Mutating a nanobody against a ClTI-1-like trypsin inhibitor

The target was the ClTI-1-like trypsin inhibitor from Galeoidea: MGTVRTAPNYSSDEEPDCDDFPDLPVCPMFTKRVCGTDGMTYINRCNLCLYNWLNSAKVKIRYNGFCTKTRGEDEFY

The starting nanobody, numbered sequentially along its chain, was: EVQLVESGGGLVQPGGSLRLSCAASGFTFSDSAIAWFRQAPGKEREGVSGINIGSGSAYYADSVKGRFTISSDNAKNTVYLQMNSLRPEDTAVYYCARANVLIRLGVIFINFGYWGKGTLVTVSS

Predicted complex (target, then binder):
Amino acid sequence: MGTVRTAPNYSSDEEPDCDDFPDLPVCPMFTKRVCGTDGMTYINRCNLCLYNWLNSAKVKIRYNGFCTKTRGEDEFY
Amino acid sequence: EVQLVESGGGLVQPGGSLRLSCAASGFTFSDSAIAWFRQAPGKEREGVSGINIGSGSAYYADSVKGRFTISSDNAKNTVYLQMNSLRPEDTAVYYCARANVLIRLGVIFINFGYWGKGTLVTVSS
Repeated sequence: MGTVRTAPNYSSDEEPDCDDFPDLPVCPMFTKRVCGTDGMTYINRCNLCLYNWLNSAKVKIRYNGFCTKTRGEDEFY
Repeated sequence: EVQLVESGGGLVQPGGSLRLSCAASGFTFSDSAIAWFRQAPGKEREGVSGINIGSGSAYYADSVKGRFTISSDNAKNTVYLQMNSLRPEDTAVYYCARANVLIRLGVIFINFGYWGKGTLVTVSS
């Protein structure tokens, strides 16, 4: 079954597409929250890009808005 | 309390080199990220290069890749920008700035809230 697997674990996760922000590392101040693959909520996509740069991280966008799960939630629900 | 002081600007011929310094104080240097920005007359300020002090990771704008090198001396709390093969379009006031990571009500945001006064670089034949 499935001798070829092409979909990675994170295929639903979205690259933050940081080239959309030509003034990086300066980010706009508006709120368009995104939930990162690290479980943290970012005020906007540009700030997630800066976070990755500051921490040498590879956080992607799990979905738009506040993160709806917390660490440990899956263990008890 | 937070201070960033740029130095090393000046007049240089095309093809020449300059080394800018950003002396930092008033914060934990090793946990910080510092970036260089520049603003030419009549143009918007733009990012040039940045460094995460703790990891040593560096960022460069495409227009300066291969010509500029950012580095830090953690013992002196100083970030350097080595600028080689300078061109007239590199003429600008250069600023260093410190990134702040803020967490408010579980939300991360980052701003550059601390800036130096700038140092002028003029590249002219």

Every structure and change in binding here was computed, and none was measured.

1. Note that A33D, Y59S and F112Y together were expected to weaken the complex greatly. In the starting design, our first incumbent, Ala33 of CDR1 lay against the target's Leu54, Tyr59 of CDR2 against its Trp53, and Phe112 of CDR3 against its Pro25 and Leu50. The variant could not be placed reliably, but putting a charge beside leucine and removing a ring beside tryptophan were plausible costs.

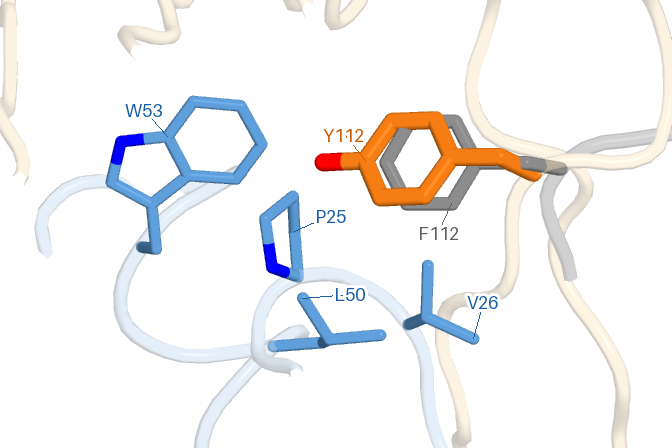
F112Y overlaid on the earlier pose near target Pro25 and Leu50, with the old side chain gray, the new one orange and target residues blue. The close-ups each come from a single predicted structure, whose polar contacts are dashed; only those that persist from model to model count as bonds in the text.

2. With I51L and N52F in CDR2, the predicted affinity fell. Ile51 had only grazed the target's Trp53, whereas Asn52 had rested on its Leu54 and hydrogen-bonded to that residue's backbone. The new pose was uncertain, but a phenylalanine side chain could not have supplied that bond.

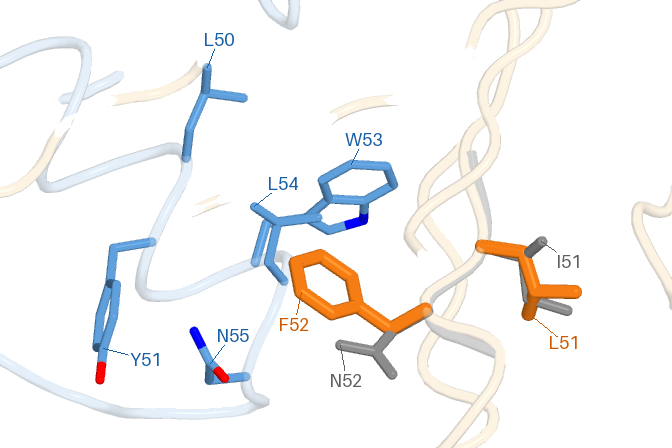
N52F and I51L overlaid on the earlier pose, near target Trp53, Leu54 and Asn55.

3. Here we examined N52T with A99K and G106D, and predicted binding was diminished. Asn52 and Ala99 had both met the target's Leu54, while Gly106 had brushed its Thr41. No dependable pose emerged. Threonine may have been too short for the asparagine's hydrogen bond, or lysine too long and charged for a hydrophobic spot.

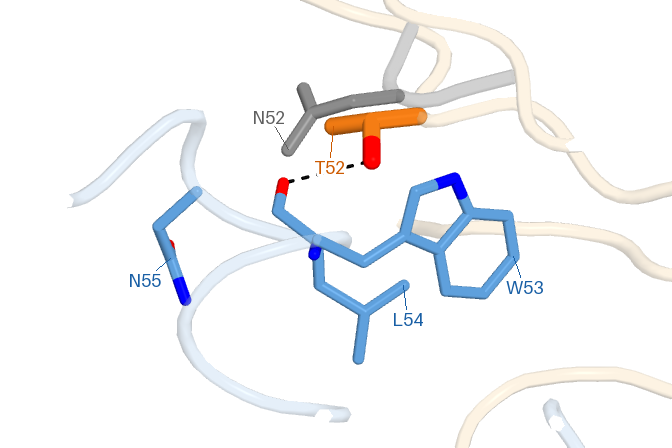
N52T beside target Trp53, Leu54 and Asn55.

4. With S57N and I110P, the binder was expected to bind far less tightly. Ser57 had hydrogen-bonded to the target's Ser56. Ile110, in CDR3, had nestled against Leu50, Tyr51 and Leu54 on the target's helix, with a backbone hydrogen bond to its Asn47. The pose was unresolved, but proline lacks an amide hydrogen and constrains the backbone, which may have disrupted that arrangement.

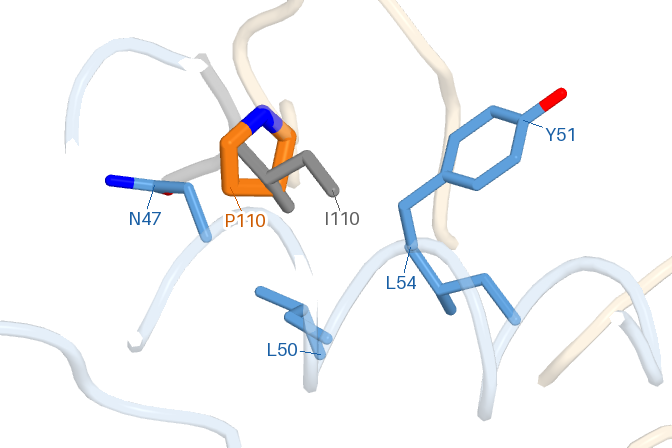
I110P among target Asn47, Leu50, Tyr51 and Leu54.

5. Once V107I and I108Q were introduced, the nanobody became a weaker binder in the model. Val107 had covered the target's Thr41, Ile43 and Phe66. Ile108 had lain against its Met40, Tyr42 and Tyr51, pairing backbone to backbone with Thr41 and Ile43 like an added strand. Polar glutamine probably suited this hydrophobic site poorly, though no trustworthy pose showed it.

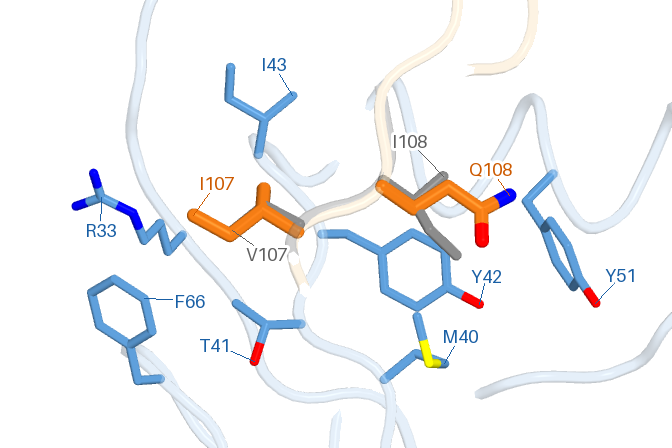
I108Q and V107I near target Met40, Thr41, Tyr42, Ile43, Tyr51 and Phe66.

6. Next, A58T with I108A was expected to weaken the complex. Binder position 58 only skimmed the target's Trp53, before and after. Ala108 kept the backbone pairing and its contacts with the target's Met40 and Tyr42, but no longer reached Tyr51. Alanine buries less surface and favors a strand less than isoleucine does, and either could have mattered.

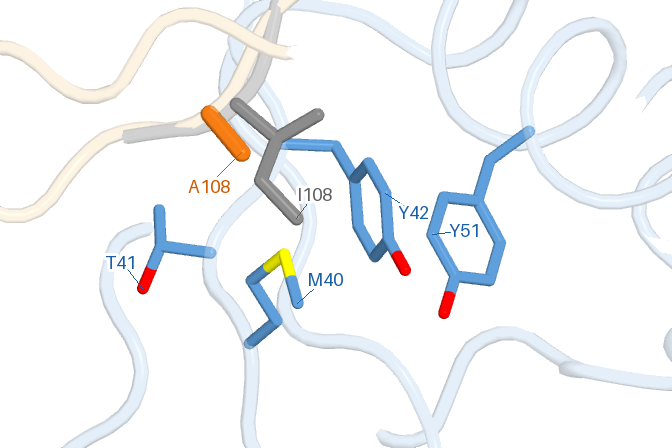
I108A beside target Met40, Thr41, Tyr42 and Tyr51.

7. With G50E and V107T, the computed affinity dropped sharply. Gly50 of CDR2 had sat at the edge of the target's Trp53, perhaps leaving no room for glutamate. Threonine kept the shape of Val107 but brought a hydroxyl to a site bordered by the target's Ile43 and Phe66. Lacking a reliable pose, we could not choose between these explanations.

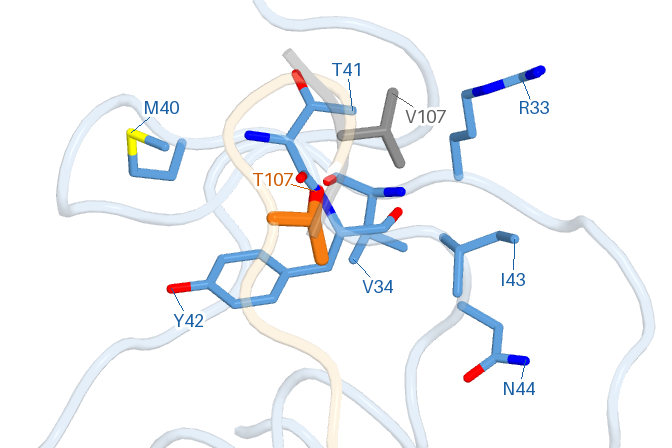
V107T overlaid on the earlier pose, near target Thr41, Tyr42 and Ile43.

8. This round examined I108F with F112Y, and modelled binding was reduced. A rigid ring replaced the branched side chain lying against the target's Met40, Tyr42 and Tyr51, while the ring beside its Pro25 gained a hydroxyl. The pose was uncertain. Phenylalanine may have fitted the strand pairing less well, but the two mutations were not separated.

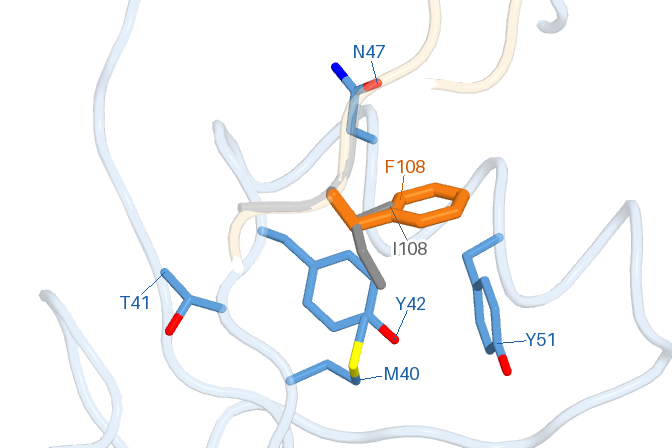
I108F near target Met40, Tyr42 and Tyr51.

9. With I51L and G106P, the binder was expected to hold on much more loosely. Ile51 and Gly106 had only brushed the target, at Trp53 and Thr41 respectively, so those contacts explained little, and the variant had no clear pose. Proline may have denied CDR3 a bend it needed just ahead of the paired strand.

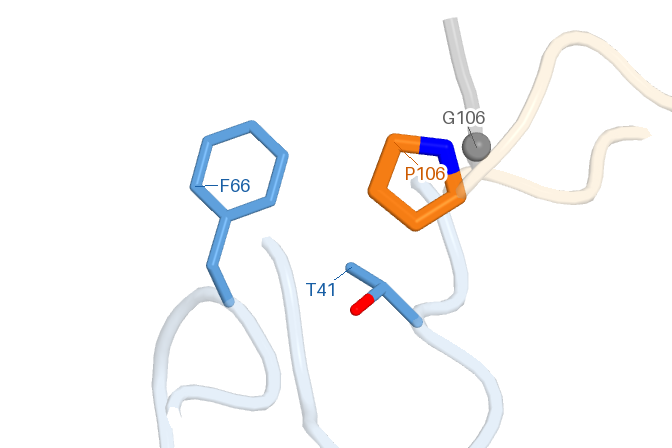
G106P near target Thr41 and Phe66.

10. Once N52F, Y59F and F109Y were in place, the nanobody was predicted to be a weaker binder. Tyr59, beside the target's Trp53, lost a hydroxyl, and Phe109, against its Ile43, gained one. The pose was not dependable, but as in round 2, losing the hydrogen bond from the binder's Asn52 was a plausible cause.

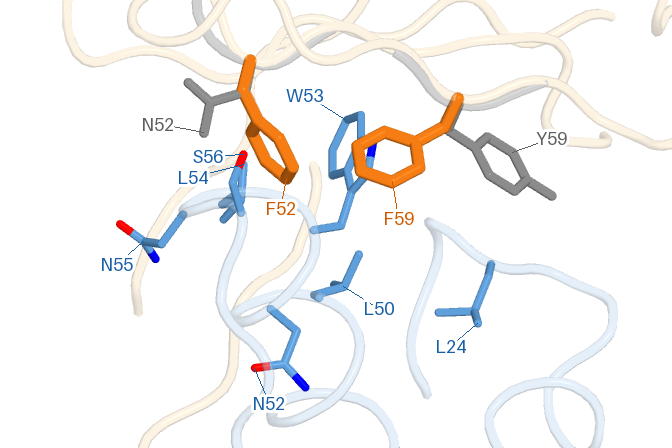
N52F and Y59F overlaid on the earlier pose, near target Leu24, Trp53 and Leu54.

11. Note that A35S, I110P and F112E were expected to weaken the complex severely. Ala35 of CDR1 had lain just within reach of the target's Pro25 and Trp53. The variant could not be positioned with confidence. Proline again threatened the backbone bond to the target's Asn47, and glutamate brought a charge to where Phe112 had covered its Pro25 and Leu50.

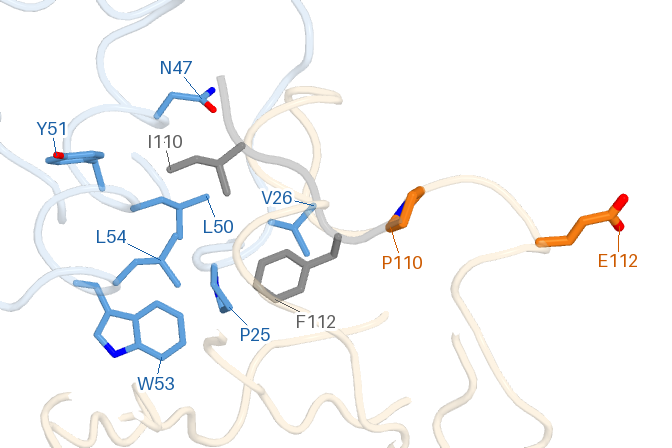
I110P and F112E overlaid on the earlier pose, near target Pro25, Asn47, Leu50 and Leu54.

12. With G106L, I110T and F112V, the predicted affinity fell steeply, and no firm pose resulted. Leucine added bulk near the target's Thr41, threonine put a polar group against its hydrophobic helix face, and valine removed the ring beside its Pro25. Any of these might have contributed. The starting design remained the incumbent.

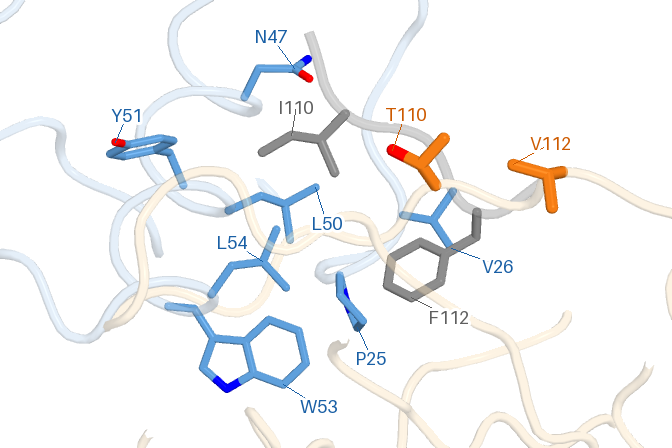
I110T and F112V overlaid on the earlier pose, near target Pro25, Leu50, Tyr51 and Leu54.

13. Here we examined A35V with N100T, and predicted binding was enhanced. Where Ala35 had hardly reached the target's Pro25 and Trp53, Val35 sat against both, apparently filling a gap. Binder position 100 made no lasting contact either way. Elsewhere, Tyr59 gained a hydrogen bond to the backbone of the target's Leu24 and a contact with its Pro25, and Val101 met its Tyr51. Valine was the likelier contributor, although it was not tested alone. Both mutations entered the incumbent.

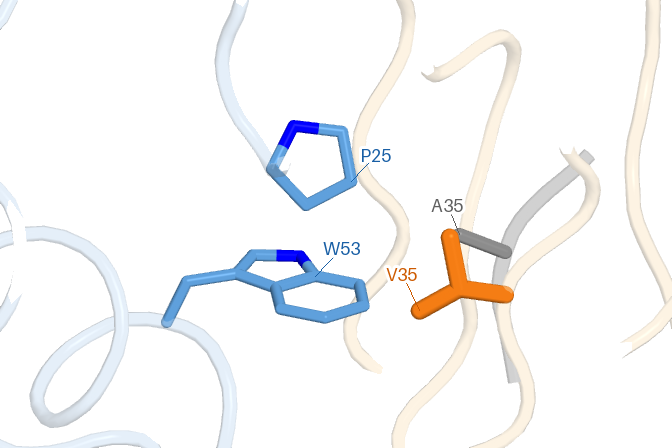
A35V beside target Pro25 and Trp53.

14. With S55D, I110V and F112Y, the binder was expected to bind more tightly. Asp55 kept the hydrogen bond to the target's Ser56. Val110 gave up the target's Tyr51 but retained Leu50, Leu54 and the backbone bond to Asn47. Tyr112 traded the phenylalanine's hydrophobic contacts for a hydrogen bond to the backbone of the target's Pro25. That bond may have helped, but F112Y had also appeared in rounds 1 and 8 with different partners, and its own effect remained unknown. All three joined the incumbent.

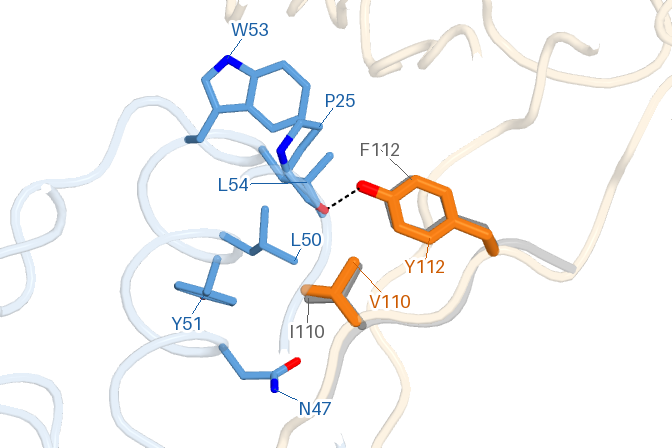
I110V and F112Y near target Pro25, Asn47, Leu50 and Leu54.

15. Once T100V and V110L were introduced, the nanobody became a far weaker binder in the model. Val100 lost the threonine's faint touch on the target's Leu54, while Leu110 kept the valine's contacts and also reached the target's Tyr51. The contacts did not explain so large a loss. Possibly position 110 preferred branching next to the backbone, at the beta carbon, which leucine lacks.

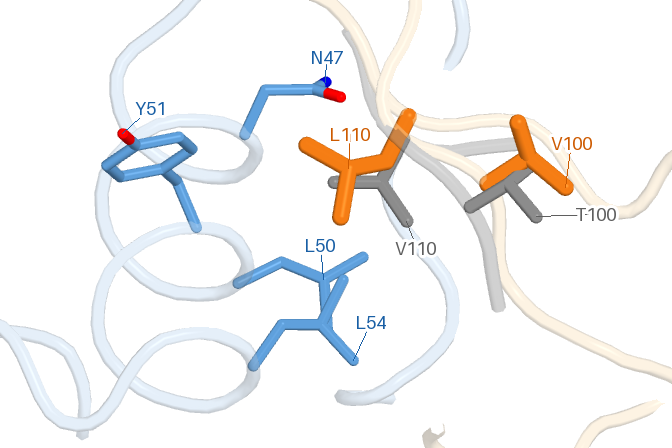
V110L and T100V near target Asn47, Leu50, Tyr51 and Leu54.

16. Next, G50V, S57G and I108F were expected to weaken the complex greatly. In the incumbent, Gly50 bordered the target's Trp53 and Ser57 now hydrogen-bonded to it. The variant's pose was unresolved. Valine may have crowded that tryptophan, glycine removed a hydroxyl, and phenylalanine again displaced the isoleucine in the paired strand.

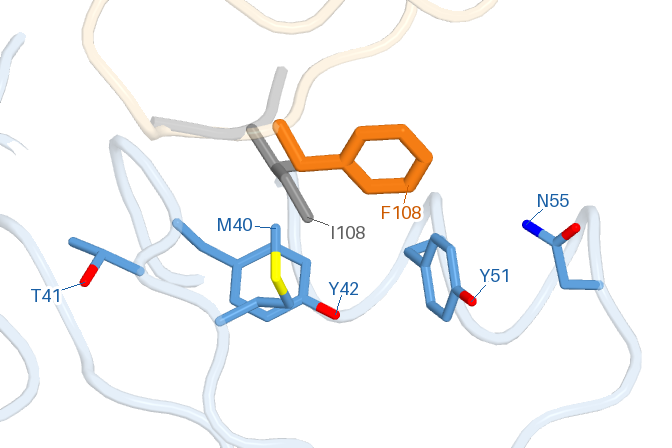
I108F beside target Met40, Tyr42, Tyr51 and Asn55.

17. With S57E, T100I and I108Y, the computed affinity declined sharply. Glu57 leaned on the target's Trp53 and bonded to it through the backbone, and Ile100 only grazed its Leu54. Tyr108 kept all of the isoleucine's partners, so lost contacts were not the explanation. A strained ring at 108 or a partly buried charge at 57 remained conjectures.

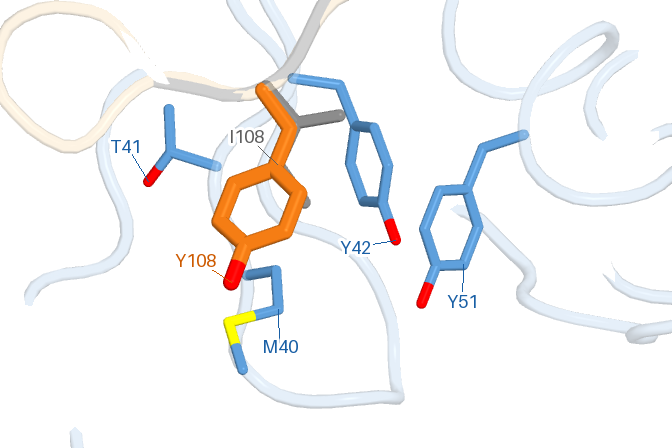
I108Y beside target Met40, Thr41, Tyr42 and Tyr51.

18. This round examined Y59T, I108M and F109Y, and modelled binding was diminished. Met108 and Tyr109 preserved their predecessors' contacts. Thr59 still touched the target's Trp53 but lost its Leu24 and Pro25, suggesting that tyrosine's length had helped bridge the target's helix and loop. Methionine's flexibility may also have carried a cost.

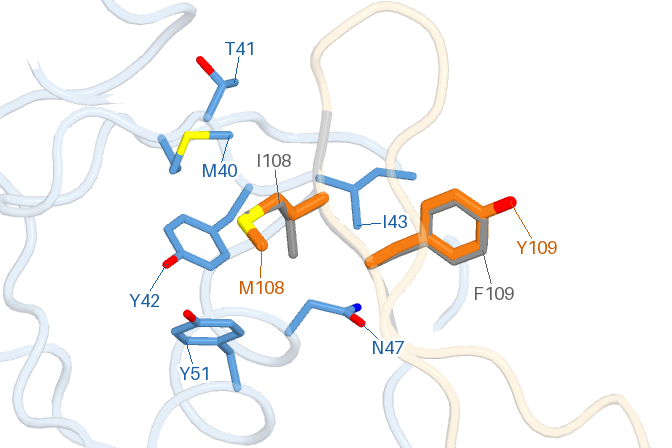
I108M and F109Y near target Met40, Tyr42, Ile43 and Tyr51.

19. With I108V and V110I, the binder was expected to bind about as tightly. Val108 left the target's Tyr51 and settled on its Thr41, while Ile110 gained Tyr51 and lost Leu54, as Ala33 also lost Leu54. The backbone bonds at 108 and 110 survived. Both side chains stayed hydrophobic and beta-branched, which may explain the tolerance. The incumbent was kept.

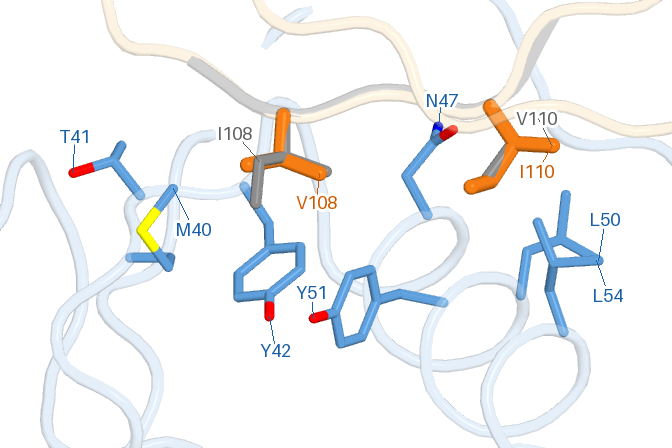
I108V and V110I near target Met40, Thr41, Tyr42, Leu50, Tyr51 and Leu54.

The best design came from round 14 and carried A35V, S55D, N100T, I110V and F112Y. It had a confidently modelled interface and was predicted to bind far better than the start: EVQLVESGGGLVQPGGSLRLSCAASGFTFSDSAIVWFRQAPGKEREGVSGINIGDGSAYYADSVKGRFTISSDNAKNTVYLQMNSLRPEDTAVYYCARATVLIRLGVIFVNYGYWGKGTLVTVSS

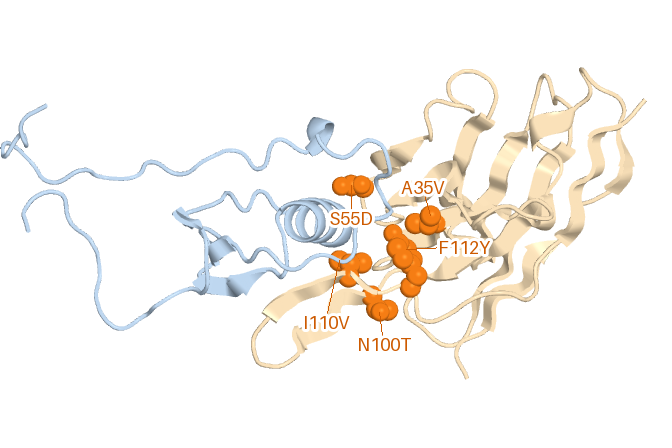
The whole final complex, with the target pale blue, the binder pale orange and side chains that differ from the start as orange spheres.

So what did this target want? The predictions favored a CDR3 that paired its backbone with the target's Thr41 and Ile43 and bonded to its Asn47. Along that stretch, they favored hydrophobic side chains: Val107 and Phe109 over the target's Ile43, and isoleucine or valine at 108 and 110, facing its Met40, Tyr42 and helix.

Around the target's Trp53 and Leu54, they favored small binder residues at 33, 50 and 99, valine at 35, and hydrogen bonds from Asn52 and Ser57, with Asp55 bonding to the target's Ser56. Its Leu24–Val26 loop was met by aromatic rings from the binder's Phe37, Tyr59 and Tyr112.

Because mutations always came in groups, the warnings were inferences too. The predictions disfavored proline or leucine at 110, rings at 108, replacing Gly50, Asn52 or Gly106, and charged or polar groups at the hydrophobic sites.